# Nanobody substitutions against an archaeal aspartyl protease

The target is an aspartyl protease from Archaea.

Target sequence: MPELPFIFEYKNYPLVPIKFLSKERETPMLDALLDSGGDFIVIPYAIAKYLKLKLEKAGCVDTAGGETTLCKSILTMVIYDEKRKFIYENLEIHVSDRNDLPVLLGRHPIFEDHEIVFKKHENKLILQPI

Starting nanobody, numbered sequentially like the target: EVQLVESGGGLVQAGGSLRLSCAASGFTGNFDAADWYRQAPGKQRVVVASIILESLKAYSNSVKGRFTISRDNAKNTVYLQMNSLKPEDTAVYYCAAIVFSDDHFDGTAYWGQGTQVTVSS

Backbone model:
């Protein structure tokens, strides 16, 4: 049986409403930006501090231009709408040392788990589970 | 010593609007995040909106699209614009301000005393 898709409003940016959870804190719903050019989820440093995430010191790398450092961490991410939710537990994400970026949803795990359809004329963004 | 004072609450008809303010005093810098909570009679206090740094905003499902959180760093103040109010929004509203630790540990949270919002039919 096919699973129901997520259907979100799509105006100018492909935003997906999500929630992040750690052992100690959770966010209310945030809008996150789909980023097909990225491999992983990247979050601003301030969100990692808000969630009290533990950063893996050995898992930090500089970007190619040296402008940004990304450090690995683990959290839970929830995607949901009015009717359903989907939970990614123990999800590896990357924490930027900067705060001038949105939450970026790279290819893992969302692009691997969904066919993503942009219907700009209908103002719809559809995530169809595979 | 840091103090947070909420204001702007009151009685309003359903469908109306209010703007809540949370003014921080005694602060030796800017707070890094702020939350608005509300507590209806006999219920638990719940978060309804958060702002992290200047632009990372989050809302509960019950208020998304109706409430807007914002901040003015020059005034060290957080706002909650509440539109299309419903009787279900009746509660004491509390603001909390959070200062992040430089050493990557949890920051300190400061709380206001609350402001009453009552929405009549």

All structures and binding outcomes here are computed predictions, not measurements.

## D35K/Y59W/D106N

The starting nanobody is the first reference. Its D35 (CDR1) hydrogen-bonds to target Y50, its Y59 (CDR2) pairs backbone to backbone with target M29, and its D106 (CDR3) forms a salt bridge with target K52.

Carrying D35K/Y59W/D106N, the binder is predicted to underperform the reference, which stays. The variant cannot be placed reliably on the target. Removing two carboxylates that each have a partner is a plausible cause.

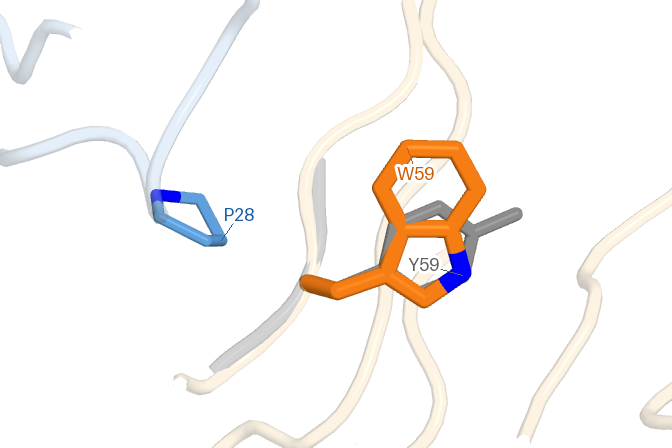
Y59W near target P28, with the variant laid onto the reference pose, the old side chain gray, the new one orange and the target blue. In every panel, a dashed line is a polar contact in that particular model; some don't hold up in repeat predictions, and the text doesn't count them.

## G107V

Binder G107, in CDR3, has no steady contact with the target. After G107V, the binder shows a large gain in predicted affinity and becomes the reference.

The valine rests against target R25 and K52, and binder F105 gains contact with target L55. Valine probably supplies a nonpolar surface for the long stems of the two basic side chains, and it may also stiffen the loop.

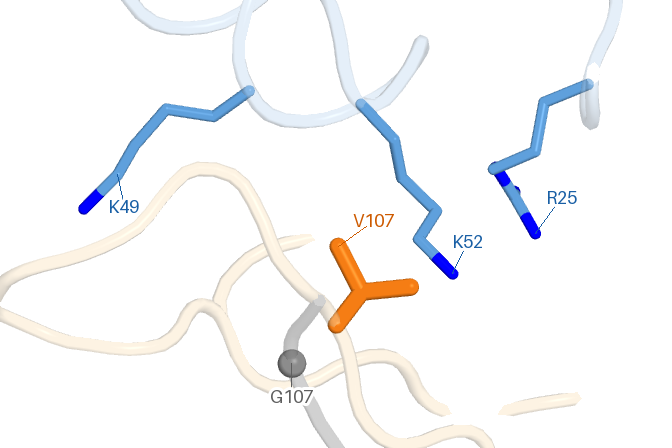
G107V with target R25, K49 and K52.

## L56I/S101G/F105Y

Binder L56, in CDR2, lies against target P44 and I47. In CDR3, S101 makes a backbone hydrogen bond with target K49, while binder F105 contacts target Y45, A48, K49, K52, L53 and L55.

In the L56I/S101G/F105Y variant, modelled recognition of the target is better, and all three substitutions carry forward. Binder I56 and G101 keep their predecessors' contacts, but Y105 shifts to target K54. Binder D103 gains a backbone hydrogen bond to target K49, and binder D106 loses its salt bridge. These mixed changes do not reveal which substitution helps.

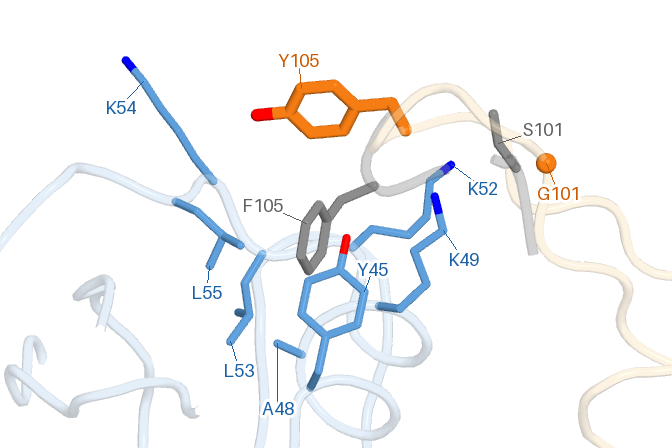
F105Y and S101G with target Y45, A48, K49 and K52 through L55.

## Y105F

Binder Y105 leans on target K54, and Y105F removes its hydroxyl. The variant is predicted to perform about like the reference, so tyrosine stays.

Phenylalanine meets the same lysine, suggesting that the hydroxyl contributes little in this setting.

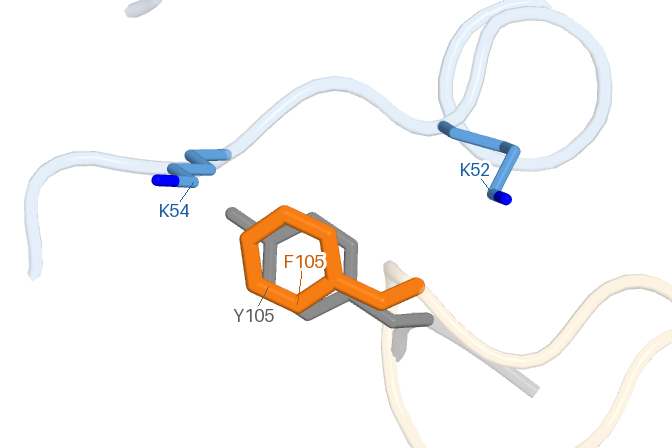
Y105F with target K52 and K54.

## Y59W/I98F/Y105F

Binder Y59 pairs with the backbone of target M29, while CDR3 residues I98 and Y105 touch target Y50 and K54, respectively. With Y59W/I98F/Y105F, binding is expected to decrease, and the reference stands.

Binder W59 keeps the backbone bond, F98 adds contact with target R25, and binder F105 moves to target K52, L53 and L55. Since Y105F alone is about neutral, the added bulk at position 59 or 98 is the likelier cost, though the contacts show no clear fault.

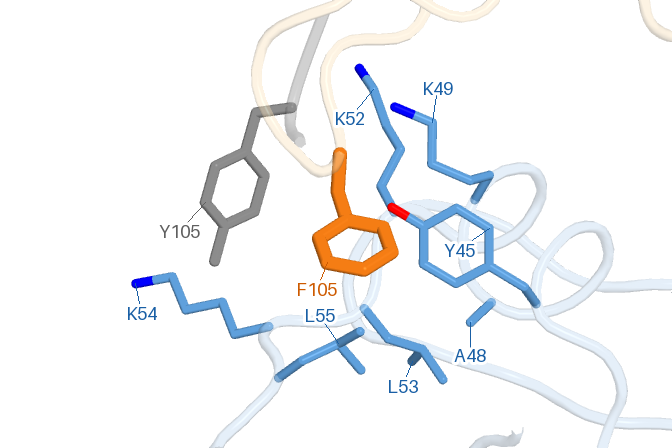
Y105F with target Y45, A48, K49 and K52 through L55.

## G101S/H104D/Y105F

In CDR3, G101 makes a backbone hydrogen bond with target K49, and binder H104 and Y105 touch target L55 and K54, respectively. By prediction, G101S/H104D/Y105F likely enhances binding, and this variant becomes the reference.

Binder S101 keeps the backbone bond and D104 only grazes target K49. Binder F105 settles against target L53, and the salt bridge from binder D106 to target K52 returns. Serine may steady the loop, and an extra negative charge may suit this lysine-rich patch, but neither effect is isolated.

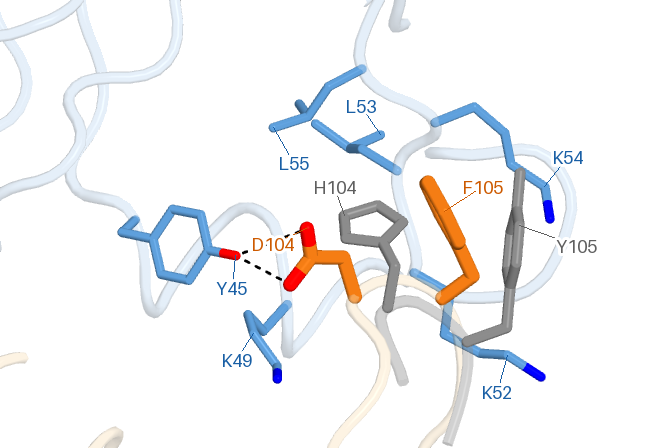
Y105F and H104D with target Y45, K49 and K52 through L55.

## Y59W/D104E/V107A

Binder Y59 bonds to the backbone of target M29, binder D104 brushes target K49, and binder V107 lies against target R25 and K52. Carrying Y59W/D104E/V107A, the binder is predicted to fall far short of the reference, which stays.

Binder W59 keeps its bond and adds contact with target D31, while binder E104 remains peripheral. Binder A107 still touches target K52 and gains a backbone hydrogen bond to it, but no longer reaches target R25. That loss fits the benefit of valine seen earlier, although the other substitutions may contribute.

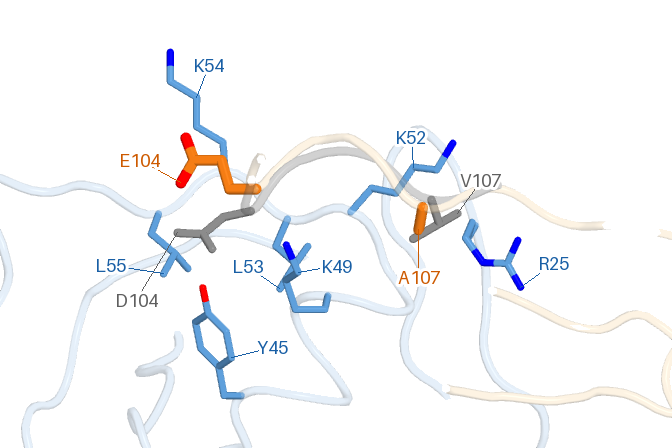
V107A and D104E with target R25, Y45, K49 and K52 through L55.

## S50N/D103A/D104N

Binder S50, in CDR2, touches target P28 and hydrogen-bonds to target Y50. Binder D103 has no steady partner, and D104 only skims target K49. After S50N/D103A/D104N, the binder shows a large loss in predicted affinity, and the variant is dropped.

The contacts are essentially unchanged and do not explain the result. Asparagine may fit position 50 poorly, or removing two negative charges may weaken attraction to the target's lysines.

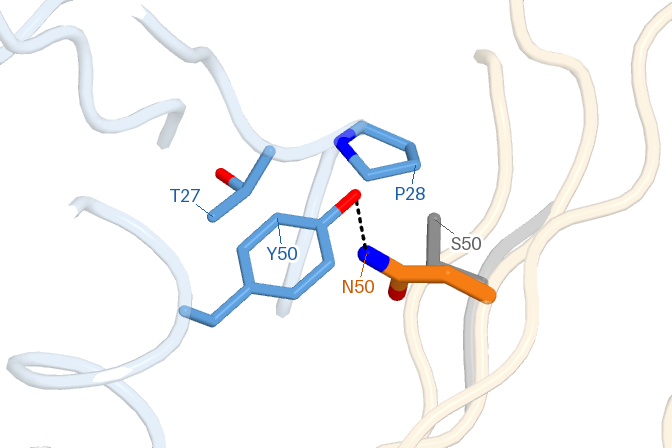
S50N with target T27, P28 and Y50.

## D35F/I98Q/F105Y

In the reference, binder D35 forms a salt bridge with target R25 and both touches and hydrogen-bonds to target Y50. Binder I98 grazes those two residues, and F105 contacts target L53.

In the D35F/I98Q/F105Y variant, modelled recognition is far poorer, so the reference holds. No dependable binding geometry emerges. D35F is the main suspect, since phenylalanine can make neither of the aspartate's polar interactions.

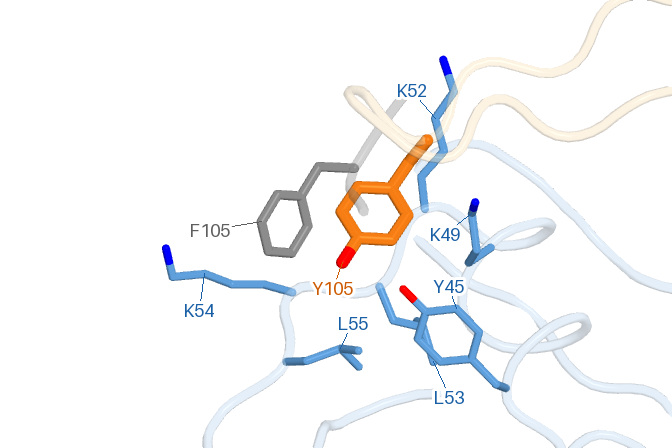
F105Y with target Y45, K49 and K52 through L55.

## D35N/S50I/I98Y

Binder D35 and S50 both hydrogen-bond to target Y50, and binder I98 lightly touches target R25 and Y50. The D35N/S50I/I98Y variant is predicted to perform far below the reference and is set aside.

Its position on the target is uncertain. Asparagine lacks the charge to pair with target R25, isoleucine lacks serine's hydroxyl, and tyrosine adds bulk. Any of these could upset the polar cluster.

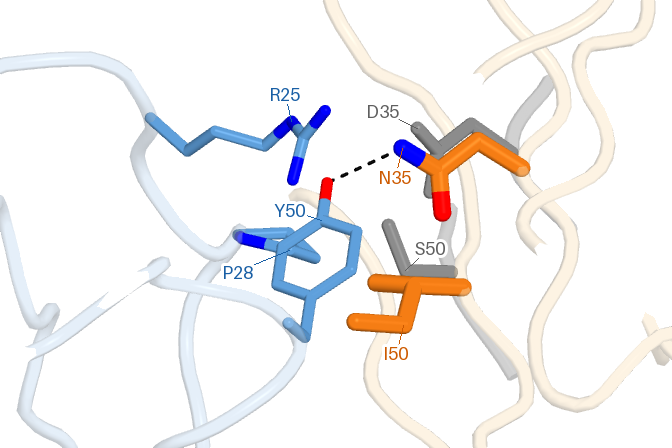
S50I and D35N with target R25, P28 and Y50.

## N30G/V107L/A109R

Binder N30 (CDR1) and A109 (CDR3) have no lasting contacts, whereas V107 sits against target R25 and K52. With N30G/V107L/A109R, binding is expected to decrease sharply, and the reference is kept.

There is no reliable complex to inspect. Leucine may overfill the valine's space, arginine may be repelled by the target's basic residues, or glycine may loosen CDR1.

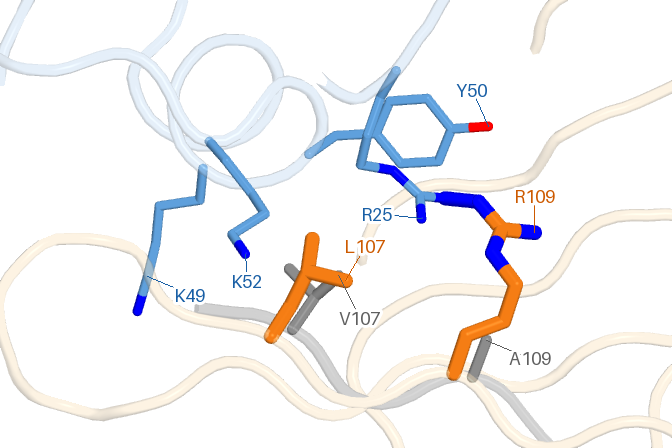
V107L and A109R with target R25, K49, Y50 and K52.

## A58M/S101G/F105Y

Binder A58, in CDR2, contacts target P28 and L30. Binder S101 has its backbone bond with target K49, and binder F105 touches target L53. By prediction, A58M/S101G/F105Y likely diminishes binding, and it is not retained.

The methionine adds contact with target T27, the glycine keeps the backbone bond, and the tyrosine moves to target K54. Binder D106 again loses its salt bridge. That may matter here, but the same loss accompanies a predicted gain in L56I/S101G/F105Y, so methionine's bulk could also be responsible.

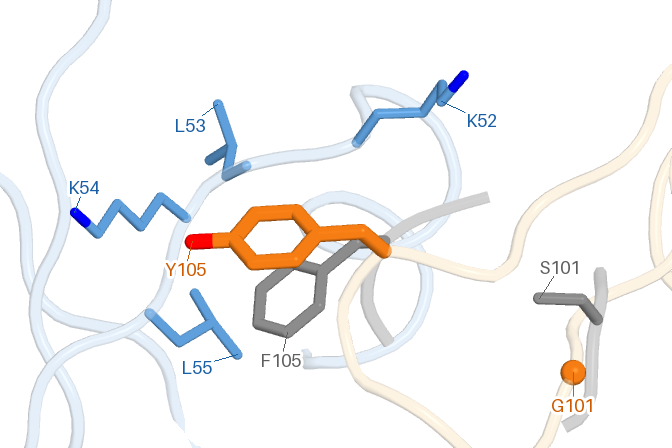
F105Y and S101G with target K52, L53, K54 and L55.

## I52L

Binder I52, in CDR2, nestles against A46 and Y50 on a target helix. Carrying I52L alone, the binder is predicted to underperform the reference by a wide margin, so isoleucine stays.

The variant finds no well-defined placement. Leucine has the same size and similar hydrophobicity but branches one carbon farther out, so this spot appears to depend on side-chain shape.

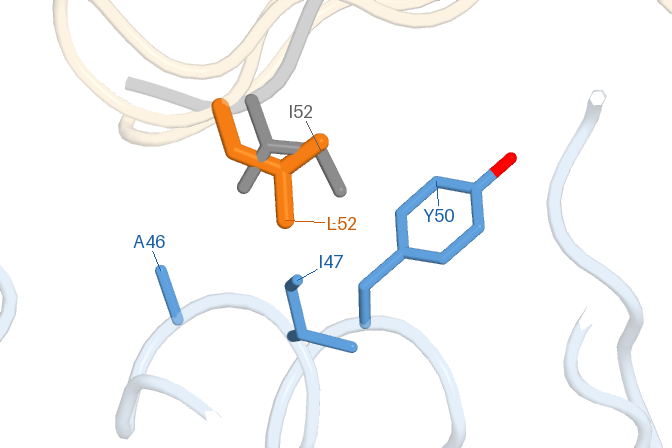
I52L with target A46, I47 and Y50.

## D35P/S50Y/I52L

Binder D35, S50 and I52 all meet target Y50, the first two through hydrogen bonds. After D35P/S50Y/I52L, the binder shows a steep loss in computed affinity, leaving the reference in place.

The complex is too uncertain to assign contacts. I52L could suffice to explain this, while proline removes a carboxylate and tyrosine probably crowds the serine's site.

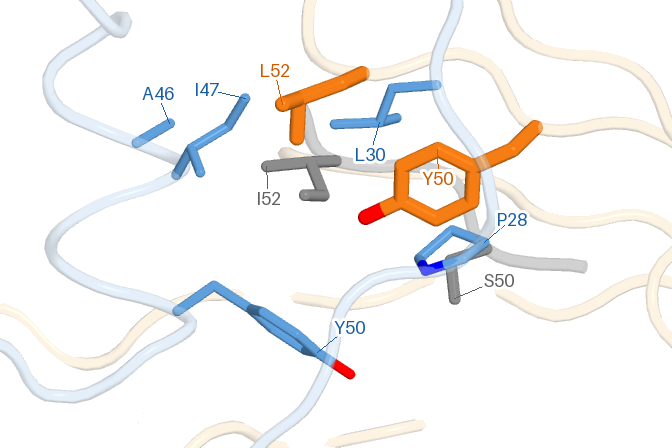
I52L and S50Y with target P28, L30, A46, I47 and Y50.

## I56L/D102E/D104V

Binder I56 contacts target P44 and I47, while CDR3 residues D102 and D104 only brush target K49. In the I56L/D102E/D104V variant, predicted recognition is poorer, and the reference stands.

The leucine keeps both contacts, and binder E102 and V104 each make a backbone hydrogen bond with target K49, so the contacts do not account for the decline. The lost charge at position 104 or altered branching at 56 may outweigh the new bonds.

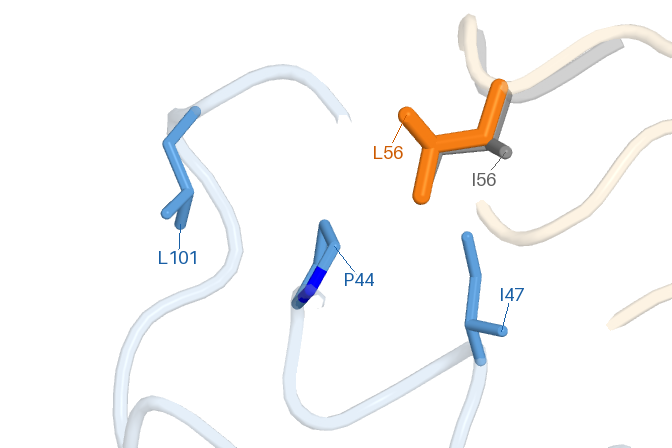
I56L with target P44, I47 and L101.

## D35V/S50L/A58V

Binder D35 engages target R25 and Y50, binder S50 meets target P28 and Y50, and binder A58 touches target P28 and L30. With D35V/S50L/A58V, binding is expected to decrease greatly, and none of the substitutions is kept.

No trustworthy bound arrangement results. The nonpolar replacements cannot supply either hydrogen bond to target Y50, and the larger ones may crowd target P28.

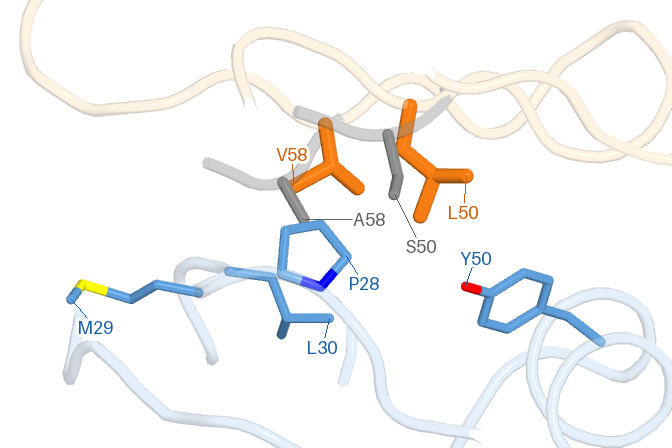
A58V and S50L with target P28, M29, L30 and Y50.

## I56V/Y59L/F100W

Binder I56 touches target P44 and I47, and binder Y59 pairs with target M29. In CDR3, F100 covers target A46, K49 and Y50. By prediction, I56V/Y59L/F100W likely diminishes binding severely, and the reference is unchanged.

Binder L59 and W100 keep the existing contacts, but V56 no longer reaches target P44, and binder D106 loses its salt bridge. The shorter valine may leave a gap, while tryptophan may displace CDR3.

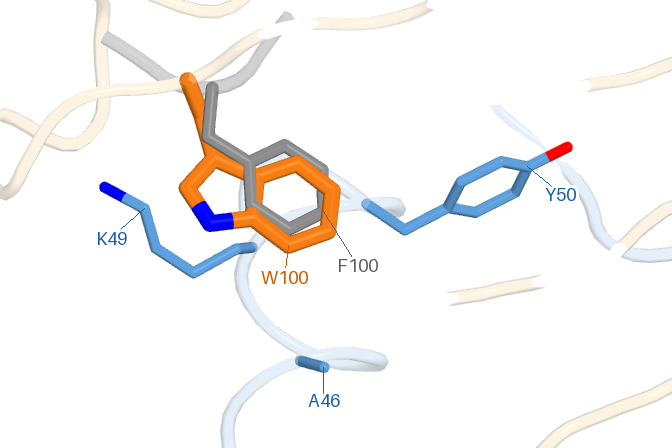
F100W with target A46, K49 and Y50.

## L56I/H104D/G107V in the complex

The best design overall is the reference established by G101S/H104D/Y105F. Because positions 101 and 105 revert, it differs from the start only by L56I/H104D/G107V. It is predicted to bind far better than the start, with a confidently modelled interface.

Final sequence: EVQLVESGGGLVQAGGSLRLSCAASGFTGNFDAADWYRQAPGKQRVVVASIILESIKAYSNSVKGRFTISRDNAKNTVYLQMNSLKPEDTAVYYCAAIVFSDDDFDVTAYWGQGTQVTVSS

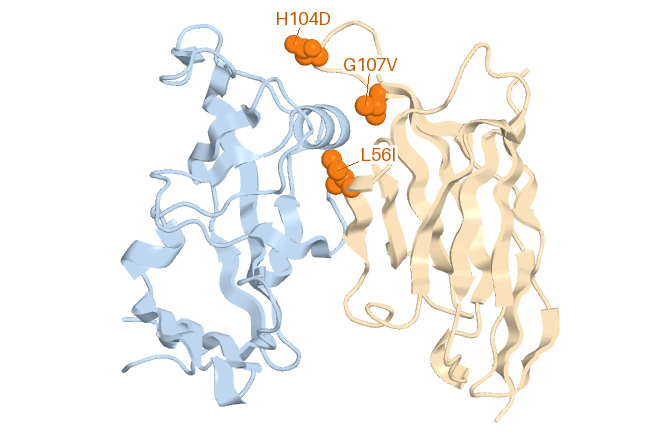
The whole final complex, with the target pale blue, the binder pale orange and the side chains changed by L56I/H104D/G107V as orange spheres.

The predictions favor a binder built around target Y50. Binder D35 and S50 hydrogen-bond to it, with A33, I52 and F100 providing nonpolar surroundings, and the aspartate also pairs with target R25. The clearest evidence, from single substitutions, supports isoleucine over leucine at binder position 52 and valine over glycine at 107.

Along the target's strand, the favored design keeps compact binder residues V47 and A58 against target P28, a backbone bond from binder Y59 to target M29, and a salt bridge from binder K64 to target D31. Binder L53 and I56 add aliphatic contact around the start of the target helix. An acidic CDR3 appears to suit the target's lysines, with binder D104 near target K49 and binder D106 paired with target K52. Binder position 105 accepts phenylalanine or tyrosine in the one direct comparison.

The predictions argue against I52L and, less directly because these changes come in combinations, against replacing binder D35, Y59 or V107, enlarging positions 50, 58 or 100, shortening 56, or making CDR3 less negative. Side-chain shape and charge appear to be better guides than added contacts alone.